The target is gamma-glutamylcyclotransferase from Leptolyngbya: MVIRVFVYGSLKPGEVNYKRYCQGRVTSEEEAIARGDLYDFPHLGYPAMTGGSSLVYGYVLSFDDPTLLQSLDWLEEYDPHRPVEENEYYREIIEVEGCDRQPLGQAWCYLMHPDKILTLRGVQVASGKWASRQAFFPDAV

The starting binder is a nanobody: QVQLQESGGGLVQPGGSLRLSCAASGSDFSRYDMGWYRQPPGKQREWVATITFGGLINYADSVKGRFAISRDNAKNTVYLQMNDLKPEDTAVYYCNAVRKAVQSWGQGTQVTVSS

Backbone model:
Amino acid sequence: MVIRVFVYGSLKPGEVNYKRYCQGRVTSEEEAIARGDLYDFPHLGYPAMTGGSSLVYGYVLSFDDPTLLQSLDWLEEYDPHRPVEENEYYREIIEVEGCDRQPLGQAWCYLMHPDKILTLRGVQVASGKWASRQAFFPDAV
Amino acid sequence: QVQLQESGGGLVQPGGSLRLSCAASGSDFSRYDMGWYRQPPGKQREWVATITFGGLINYADSVKGRFAISRDNAKNTVYLQMNDLKPEDTAVYYCNAVRKAVQSWGQGTQVTVSS
Repeated sequence: MVIRVFVYGSLKPGEVNYKRYCQGRVTSEEEAIARGDLYDFPHLGYPAMTGGSSLVYGYVLSFDDPTLLQSLDWLEEYDPHRPVEENEYYREIIEVEGCDRQPLGQAWCYLMHPDKILTLRGVQVASGKWASRQAFFPDAV
Repeated sequence: QVQLQESGGGLVQPGGSLRLSCAASGSDFSRYDMGWYRQPPGKQREWVATITFGGLINYADSVKGRFAISRDNAKNTVYLQMNDLKPEDTAVYYCNAVRKAVQSWGQGTQVTVSS
């Protein structure tokens, strides 16, 4: 069974959580676009996505191991047995597109409820592209 | 917020071993992903090893089979066992803690591998 997750923040290739959670465990990664609105939290150092009409740029990560999805749920502090408003992020299946705007099918996506965006003072990222401001270090040689 | 303090560095001959420790305080250690980085003389800081709060472990290729990362949540401590040390392992070693992509760093401990 192939599990697909659209990532737009710290789990993207080249970001801090990819190396710790995804590297060596995903079977493919593809640049992708999803419909939604992207927010940054400058004081927190990570982004969030909501539903919306804008474009959010990221990757679809594919993998076979369901324990990786469980690890990502724990990273995002999502518990499927709690109401959505009690989770910082929740996940839903969304439609994704390739960079050529052709359909890529469906993927899981971690979303934040709009009320939490407001509470956490999110700043909309009009470009739909987020990158960490923290230093990223290469592998030891 | 978490505060980190490394220890266990020193001078060792090639082929020798050292065990680094990193003590964490000030926050719930069990929710942090922990890691070790190093900065060789004149070079950028580089990633060495990570262990997630769920126990997933990854190593840089250059240290696989020689280094082992572990954690003890009861002691709020992460370890780096370094075996078969080589001169190129000489560096300041830094402890790193990450929660929700936000990084915290220790002050570093010097490891010198020399004859």

The site includes a basic helical patch around target Lys19, Arg20 and Tyr21, with Arg25 nearby; an acidic patch at Glu76, Glu77 and Glu88, beside Trp74; and the tail from Gln134 to Val141. All structures and outcomes here are computed predictions, not measurements. Numbering is sequential along each chain, with no antibody scheme.

Binder Asn58 in CDR2 hydrogen-bonds to target Arg25 and the Lys19 and Arg20 backbone, while CDR3 Gln103 contacts target Val16, Gln134 and Ala135. Does the p.Asn58Ala + p.Gln103Leu variant bind more tightly than the starting design does?

No, far less tightly, by prediction. No reliable pose emerges. Both substitutions remove hydrogen-bonding side chains, a plausible cost, though their effects cannot be separated.

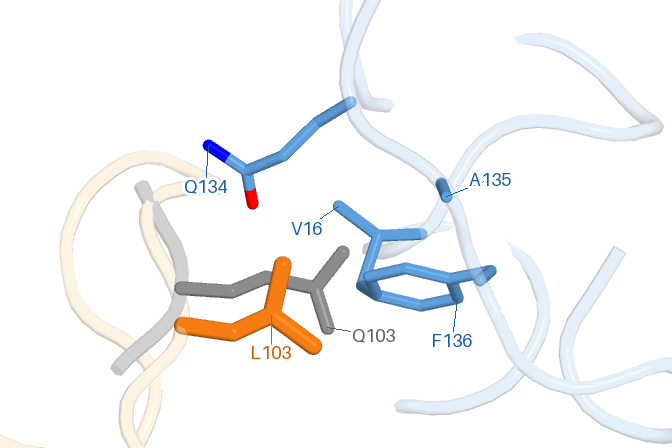
p.Gln103Leu is shown with target Val16, Gln134 and Ala135 (old side chain gray, new orange, target blue). Each close-up shows one of several predicted models, with close polar atoms joined by dashes; the text counts only contacts that most of the models share.

Binder Ile57 in CDR2 grazes target Arg25. In CDR3, Val98 rests on target Arg20, and the Ala101 backbone bonds to target Gln134. Does p.Ile57Gln + p.Val98Asp + p.Ala101Tyr make a better or a worse binder?

A far worse one, as modelled. Its placement is uncertain, but a bulky tyrosine or a partly buried aspartate may disturb CDR3.

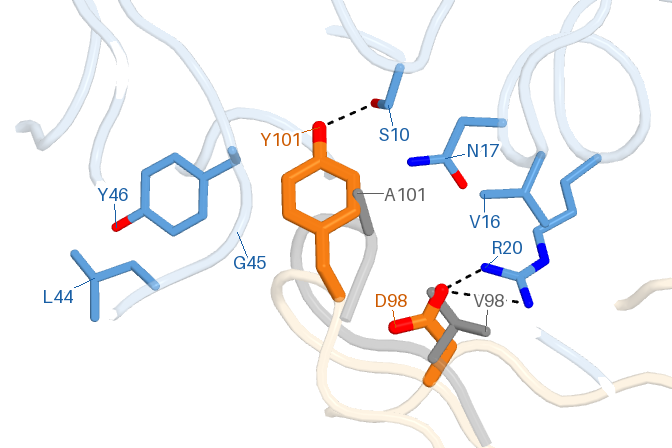
p.Ala101Tyr + p.Val98Asp appears with target Val16, Asn17, Arg20 and Tyr46.

Does p.Arg99Asp + p.Gln103Glu strengthen binding? In CDR3, Arg99 only brushes target Glu77, while Gln103 lies against target Val16 and hydrogen-bonds to the tail.

Yes, it strengthens predicted binding, and this design becomes the running best. Binder Asp99 has no steady partner, and Glu103 still rests on target Val16 and Gln134 but loses the hydrogen bonds. The binder's Lys100 backbone gains a bond to target Asn17, so the loop may settle more favorably. The substituted residues' own contacts do not explain the gain.

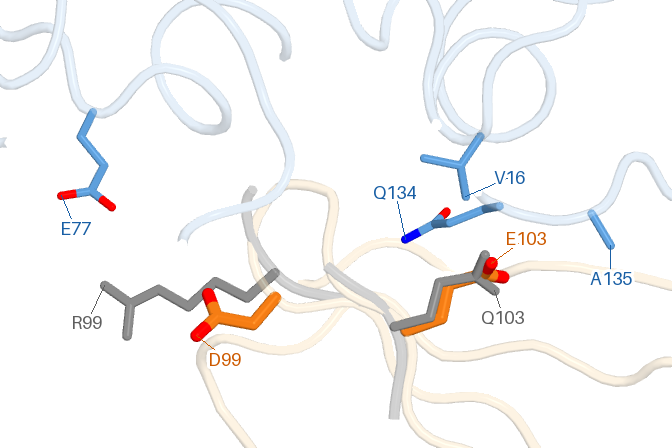
p.Gln103Glu + p.Arg99Asp appears with target Val16, Glu77 and Gln134.

Would you keep the p.Gly35Glu + p.Lys100Arg variant or drop it? CDR1 Gly35 has no lasting target contact, whereas CDR3 Lys100 meets target Asn17 and Tyr46 and forms salt bridges with Glu77 and Glu88.

Drop it; predicted binding suffers badly. The complex has no dependable arrangement. Glutamate may not fit where glycine sits, or arginine's broader tip may suit the acidic patch poorly.

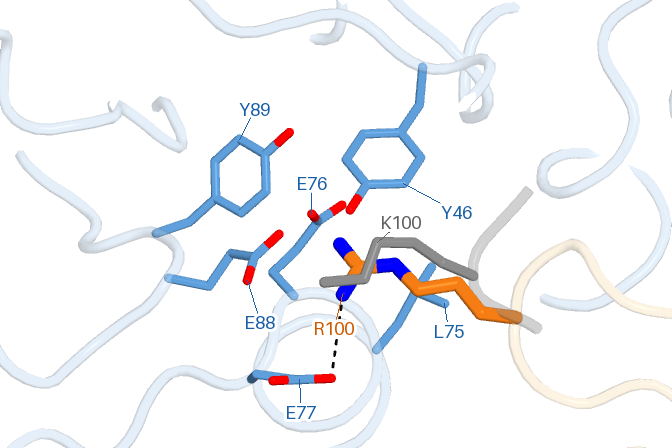
p.Lys100Arg is shown with target Tyr46, Glu77 and Glu88.

In CDR2, Phe53 lies against target Trp74, and Leu56 against target Tyr21 and Arg25. What happens to binding in the p.Phe53Thr + p.Leu56Ile variant?

It likely goes down, and steeply, according to the prediction. New contacts cannot be assigned with confidence. Threonine may be too short to reach the tryptophan, and isoleucine's earlier branch may spoil leucine's fit.

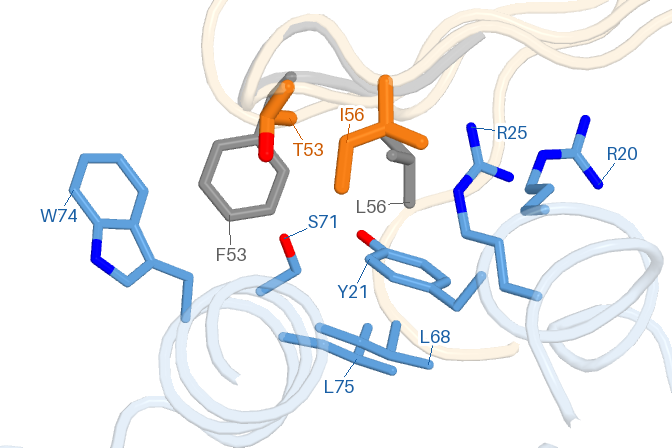
p.Leu56Ile + p.Phe53Thr is laid onto the earlier design's pose, with target Tyr21, Arg25 and Trp74.

CDR2 Thr50 and Phe53 touch target Arg20 and Trp74 respectively, and binder Lys100 pairs with the acidic patch. After p.Thr50Glu + p.Phe53Tyr + p.Lys100Leu, does the binder bind more or less avidly?

Far less avidly, it seems from the model, which finds no convincing pose. Leucine cannot make lysine's salt bridges, a likely cost, although either CDR2 substitution could contribute.

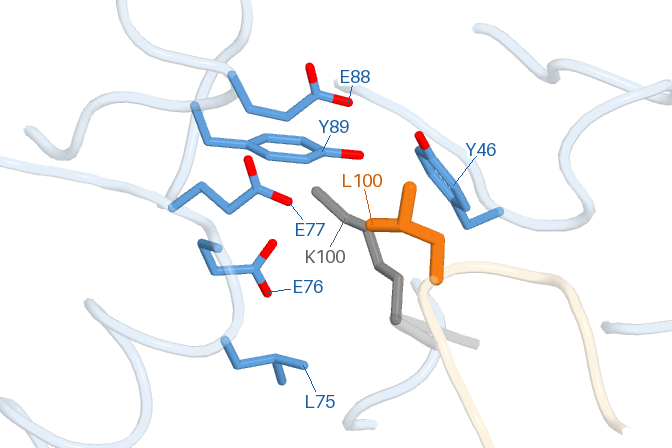
p.Lys100Leu is laid onto the earlier design's pose, with target Tyr46, Glu77 and Glu88.

In CDR3, Asn96 hydrogen-bonds to target Arg20, and Val98 presses against the same arginine. Does the p.Asn96Asp + p.Val98Ala variant bind more tightly than the running best does?

Yes, more tightly in the prediction, and both substitutions carry forward. Binder Asp96 and Glu103 now form salt bridges with target Arg20, which also bonds to the binder's Lys100 backbone. Binder Ala98 hardly reaches it. Aspartate adds a complementary charge with little change in shape, and the smaller alanine may give the arginine room to meet both acids.

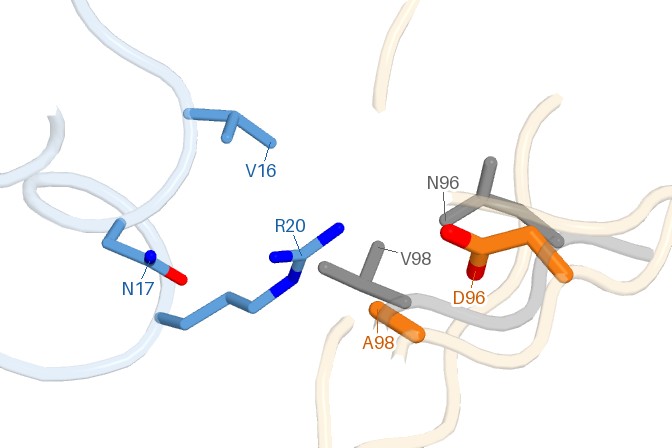
p.Val98Ala + p.Asn96Asp appears with target Val16, Asn17 and Arg20.

Does p.Asp33Asn + p.Ala101Ser turn this into a better or a worse binder? CDR1 Asp33 touches target Arg20 and hydrogen-bonds to Tyr21, while the binder's Ala101 backbone bonds to target Gln134.

A much worse binder is predicted, with no settled pose. Asparagine keeps aspartate's size but loses its charge and accepts hydrogen bonds less strongly, which may matter here. An effect of the serine cannot be excluded.

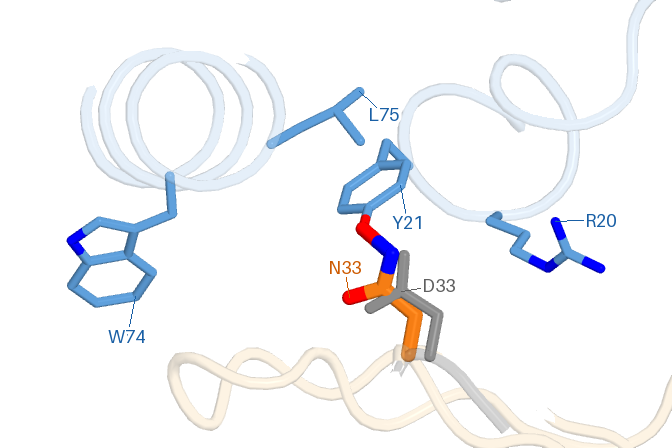
p.Asp33Asn is shown with target Arg20, Tyr21 and Trp74.

Binder Thr50 rests on target Arg20, binder Phe53 on target Trp74, and binder Asp99 sits near the like charge of target Glu77. Does p.Thr50Ser + p.Phe53Arg + p.Asp99Arg strengthen binding?

Yes, computed binding strengthens, making this the running best. Binder Arg53 keeps the packing against target Trp74 and bonds to its backbone. Both it and the restored Arg99 form salt bridges with target Glu77, while binder Ser50 only skims target Lys19 and Arg20. Binder Lys100 trades its salt bridge to target Glu77 for one to Glu88, and both it and binder Asp33 lose contacts with target Arg20. Replacing repulsion with attraction at the acidic patch probably outweighs these losses, though no substitution is tested alone.

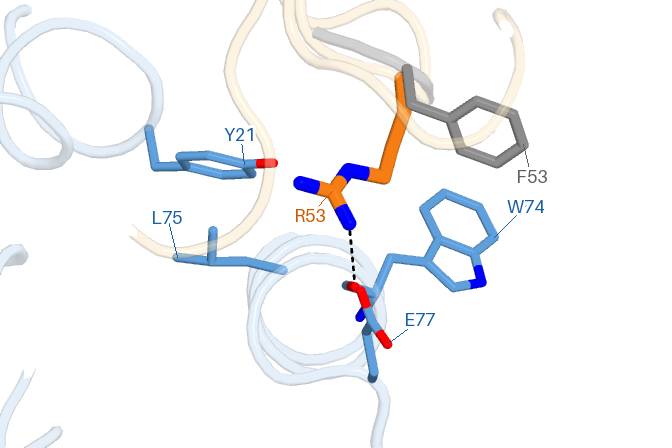
p.Phe53Arg is shown with target Trp74, Leu75 and Glu77.

CDR3 Arg99 and Lys100 now pair with target Glu77 and Glu88 respectively. Would you keep the p.Arg99His + p.Lys100Met variant or drop it?

Drop it; modelled binding suffers. Binder His99 hydrogen-bonds to target Glu77, and binder Met100 lies against target Tyr46, Glu77 and Tyr89. Contact survives but both salt bridges vanish, suggesting that this patch rewards positive charge beyond packing alone.

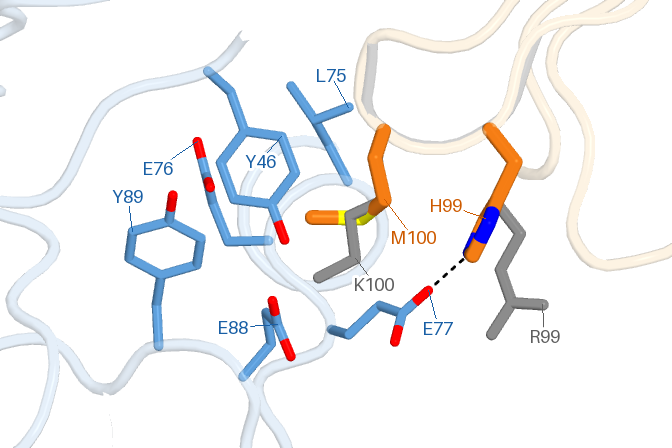
p.Lys100Met + p.Arg99His appears with target Tyr46, Glu77, Glu88 and Tyr89.

What happens to binding in the p.Ser50Gly + p.Tyr59Leu variant? In CDR2, Ser50 lightly touches target Lys19 and Arg20, and Tyr59 has no consistent target partner.

It is expected to go down sharply. Neither new residue holds a target contact. Binder Arg53 gains packing against target Leu75, while framework Trp105 loses target Phe137. These shifts hardly explain so large a drop; the old residues may support the nanobody's own shape.

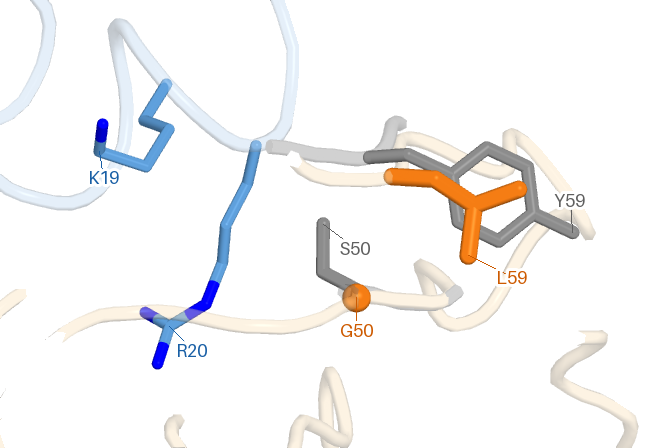
p.Ser50Gly + p.Tyr59Leu appears with target Lys19 and Arg20.

Binder Leu56 nestles among target Tyr21, Arg25 and Ser71, and binder Arg99 pairs with target Glu77. After p.Leu56Tyr + p.Arg99Lys, does the binder bind more or less avidly?

Apparently neither; predicted binding looks about unchanged, and the running best stays. Binder Tyr56 retains only target Arg25, which loses its hydrogen bonds to binder Ile57 and Asn58. Binder Lys99 just grazes target Leu75 and Glu77. New contacts may compensate: binder Lys100 forms a salt bridge with target Glu76, and binder Asp33 again touches target Arg20.

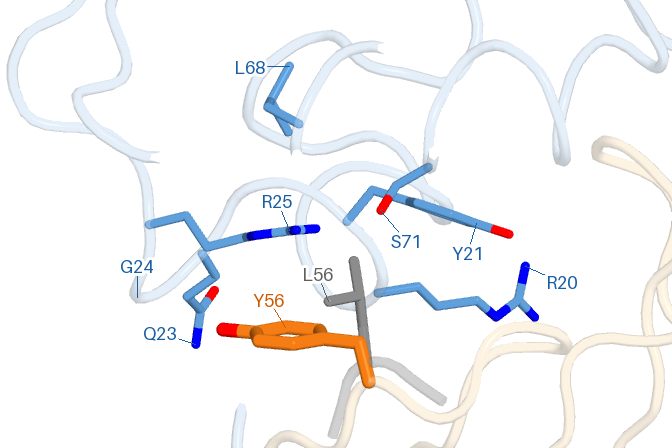
p.Leu56Tyr is shown with target Tyr21, Arg25 and Ser71.

Binder Asp33 bonds to target Tyr21, binder Arg53 engages target Trp74 and Glu77, and binder Ala98 skims target Arg20. Does the p.Asp33Tyr + p.Arg53Asn + p.Ala98Thr variant bind more tightly than the running best does?

No, much less tightly, as computed, and its position is unresolved. Tyrosine may crowd the helical patch, and asparagine has neither arginine's reach nor its charge.

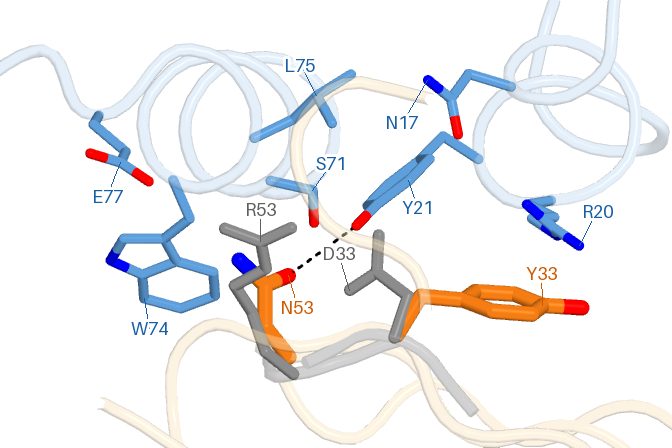
p.Arg53Asn + p.Asp33Tyr appears with target Tyr21, Trp74 and Glu77.

Would you judge p.Leu56Thr + p.Glu103Tyr to give a better or a worse binder? Binder Leu56 contacts target Tyr21, Arg25 and Ser71, while binder Glu103 forms a salt bridge with target Arg20.

A far worse binder, the model suggests. With no trustworthy pose, the cause is uncertain, but threonine offers less nonpolar surface and tyrosine removes a charge that complements the arginine.

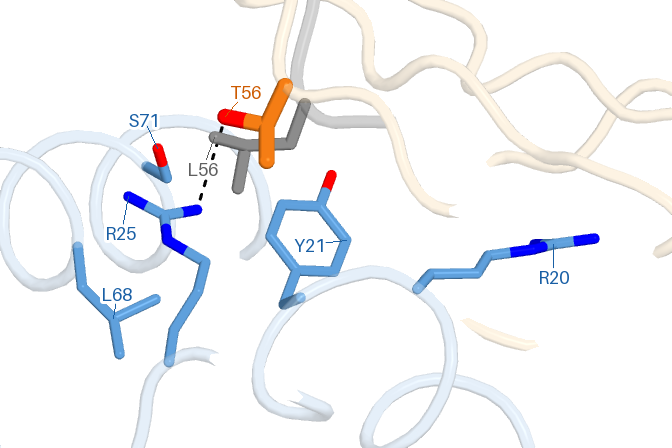
p.Leu56Thr is shown with target Tyr21, Arg25 and Ser71.

Binder Ser50 brushes the basic patch, binder Asn58 hydrogen-bonds to it, and binder Glu103 pairs with target Arg20. Does p.Ser50Thr + p.Asn58Lys + p.Glu103Tyr strengthen binding?

No, predicted binding gets much weaker, and no clear pose remains. Threonine is tolerated at binder position 50 in earlier designs, so the likelier problem is adding a positive charge and removing a negative one beside basic residues.

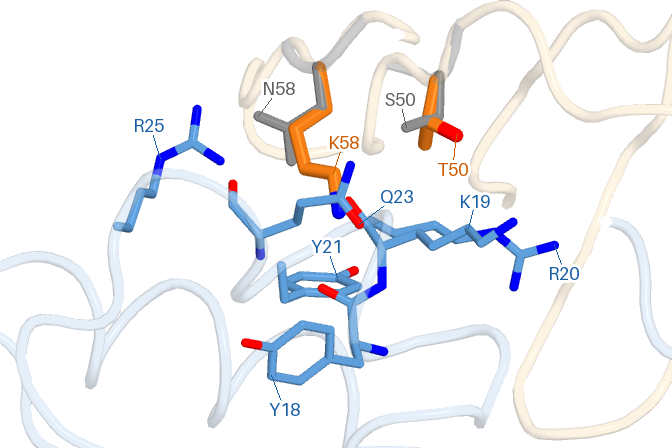
p.Asn58Lys + p.Ser50Thr is laid onto the earlier design's pose, with target Lys19, Arg20 and Arg25.

The overall best design carries p.Thr50Ser + p.Phe53Arg + p.Asn96Asp + p.Val98Ala + p.Gln103Glu, with position 99 back to its original arginine. It has a confidently modelled interface and is predicted to bind far better than the start.

Its sequence is: QVQLQESGGGLVQPGGSLRLSCAASGSDFSRYDMGWYRQPPGKQREWVASITRGGLINYADSVKGRFAISRDNAKNTVYLQMNDLKPEDTAVYYCDAARKAVESWGQGTQVTVSS

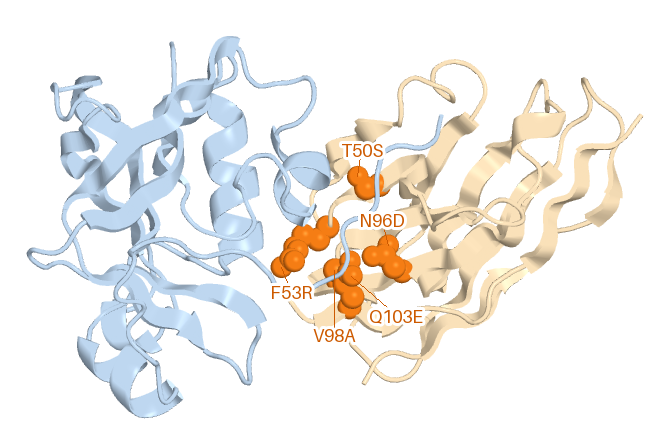
The whole final complex shows the target in pale blue and the binder in pale orange, with side chains that differ from the start as orange spheres.

For this target, the predictions favor matching charge patch by patch. Target Arg20 is best met by acids at binder positions 96 and 103, with a small residue at 98. The acidic patch favors long, positive side chains at binder positions 53, 99 and 100, with Arg53 also covering target Trp74.

Around these pairs, the predictions favor keeping binder Asp33 and Asn58 for hydrogen bonds, and a sizable packing residue such as leucine at 56. Framework Tyr37, Arg45, Glu46, Trp47 and Trp105 hold the target's tail, though no substitution tests them. Changes to avoid, all inferred from combined substitutions, include neutralizing binder Asp33 or Lys100, shortening the side chains at 53 or 56, placing lysine at 58 or tyrosine at 103, and assuming that Gly35 or Tyr59 is free to change because it lacks a target contact.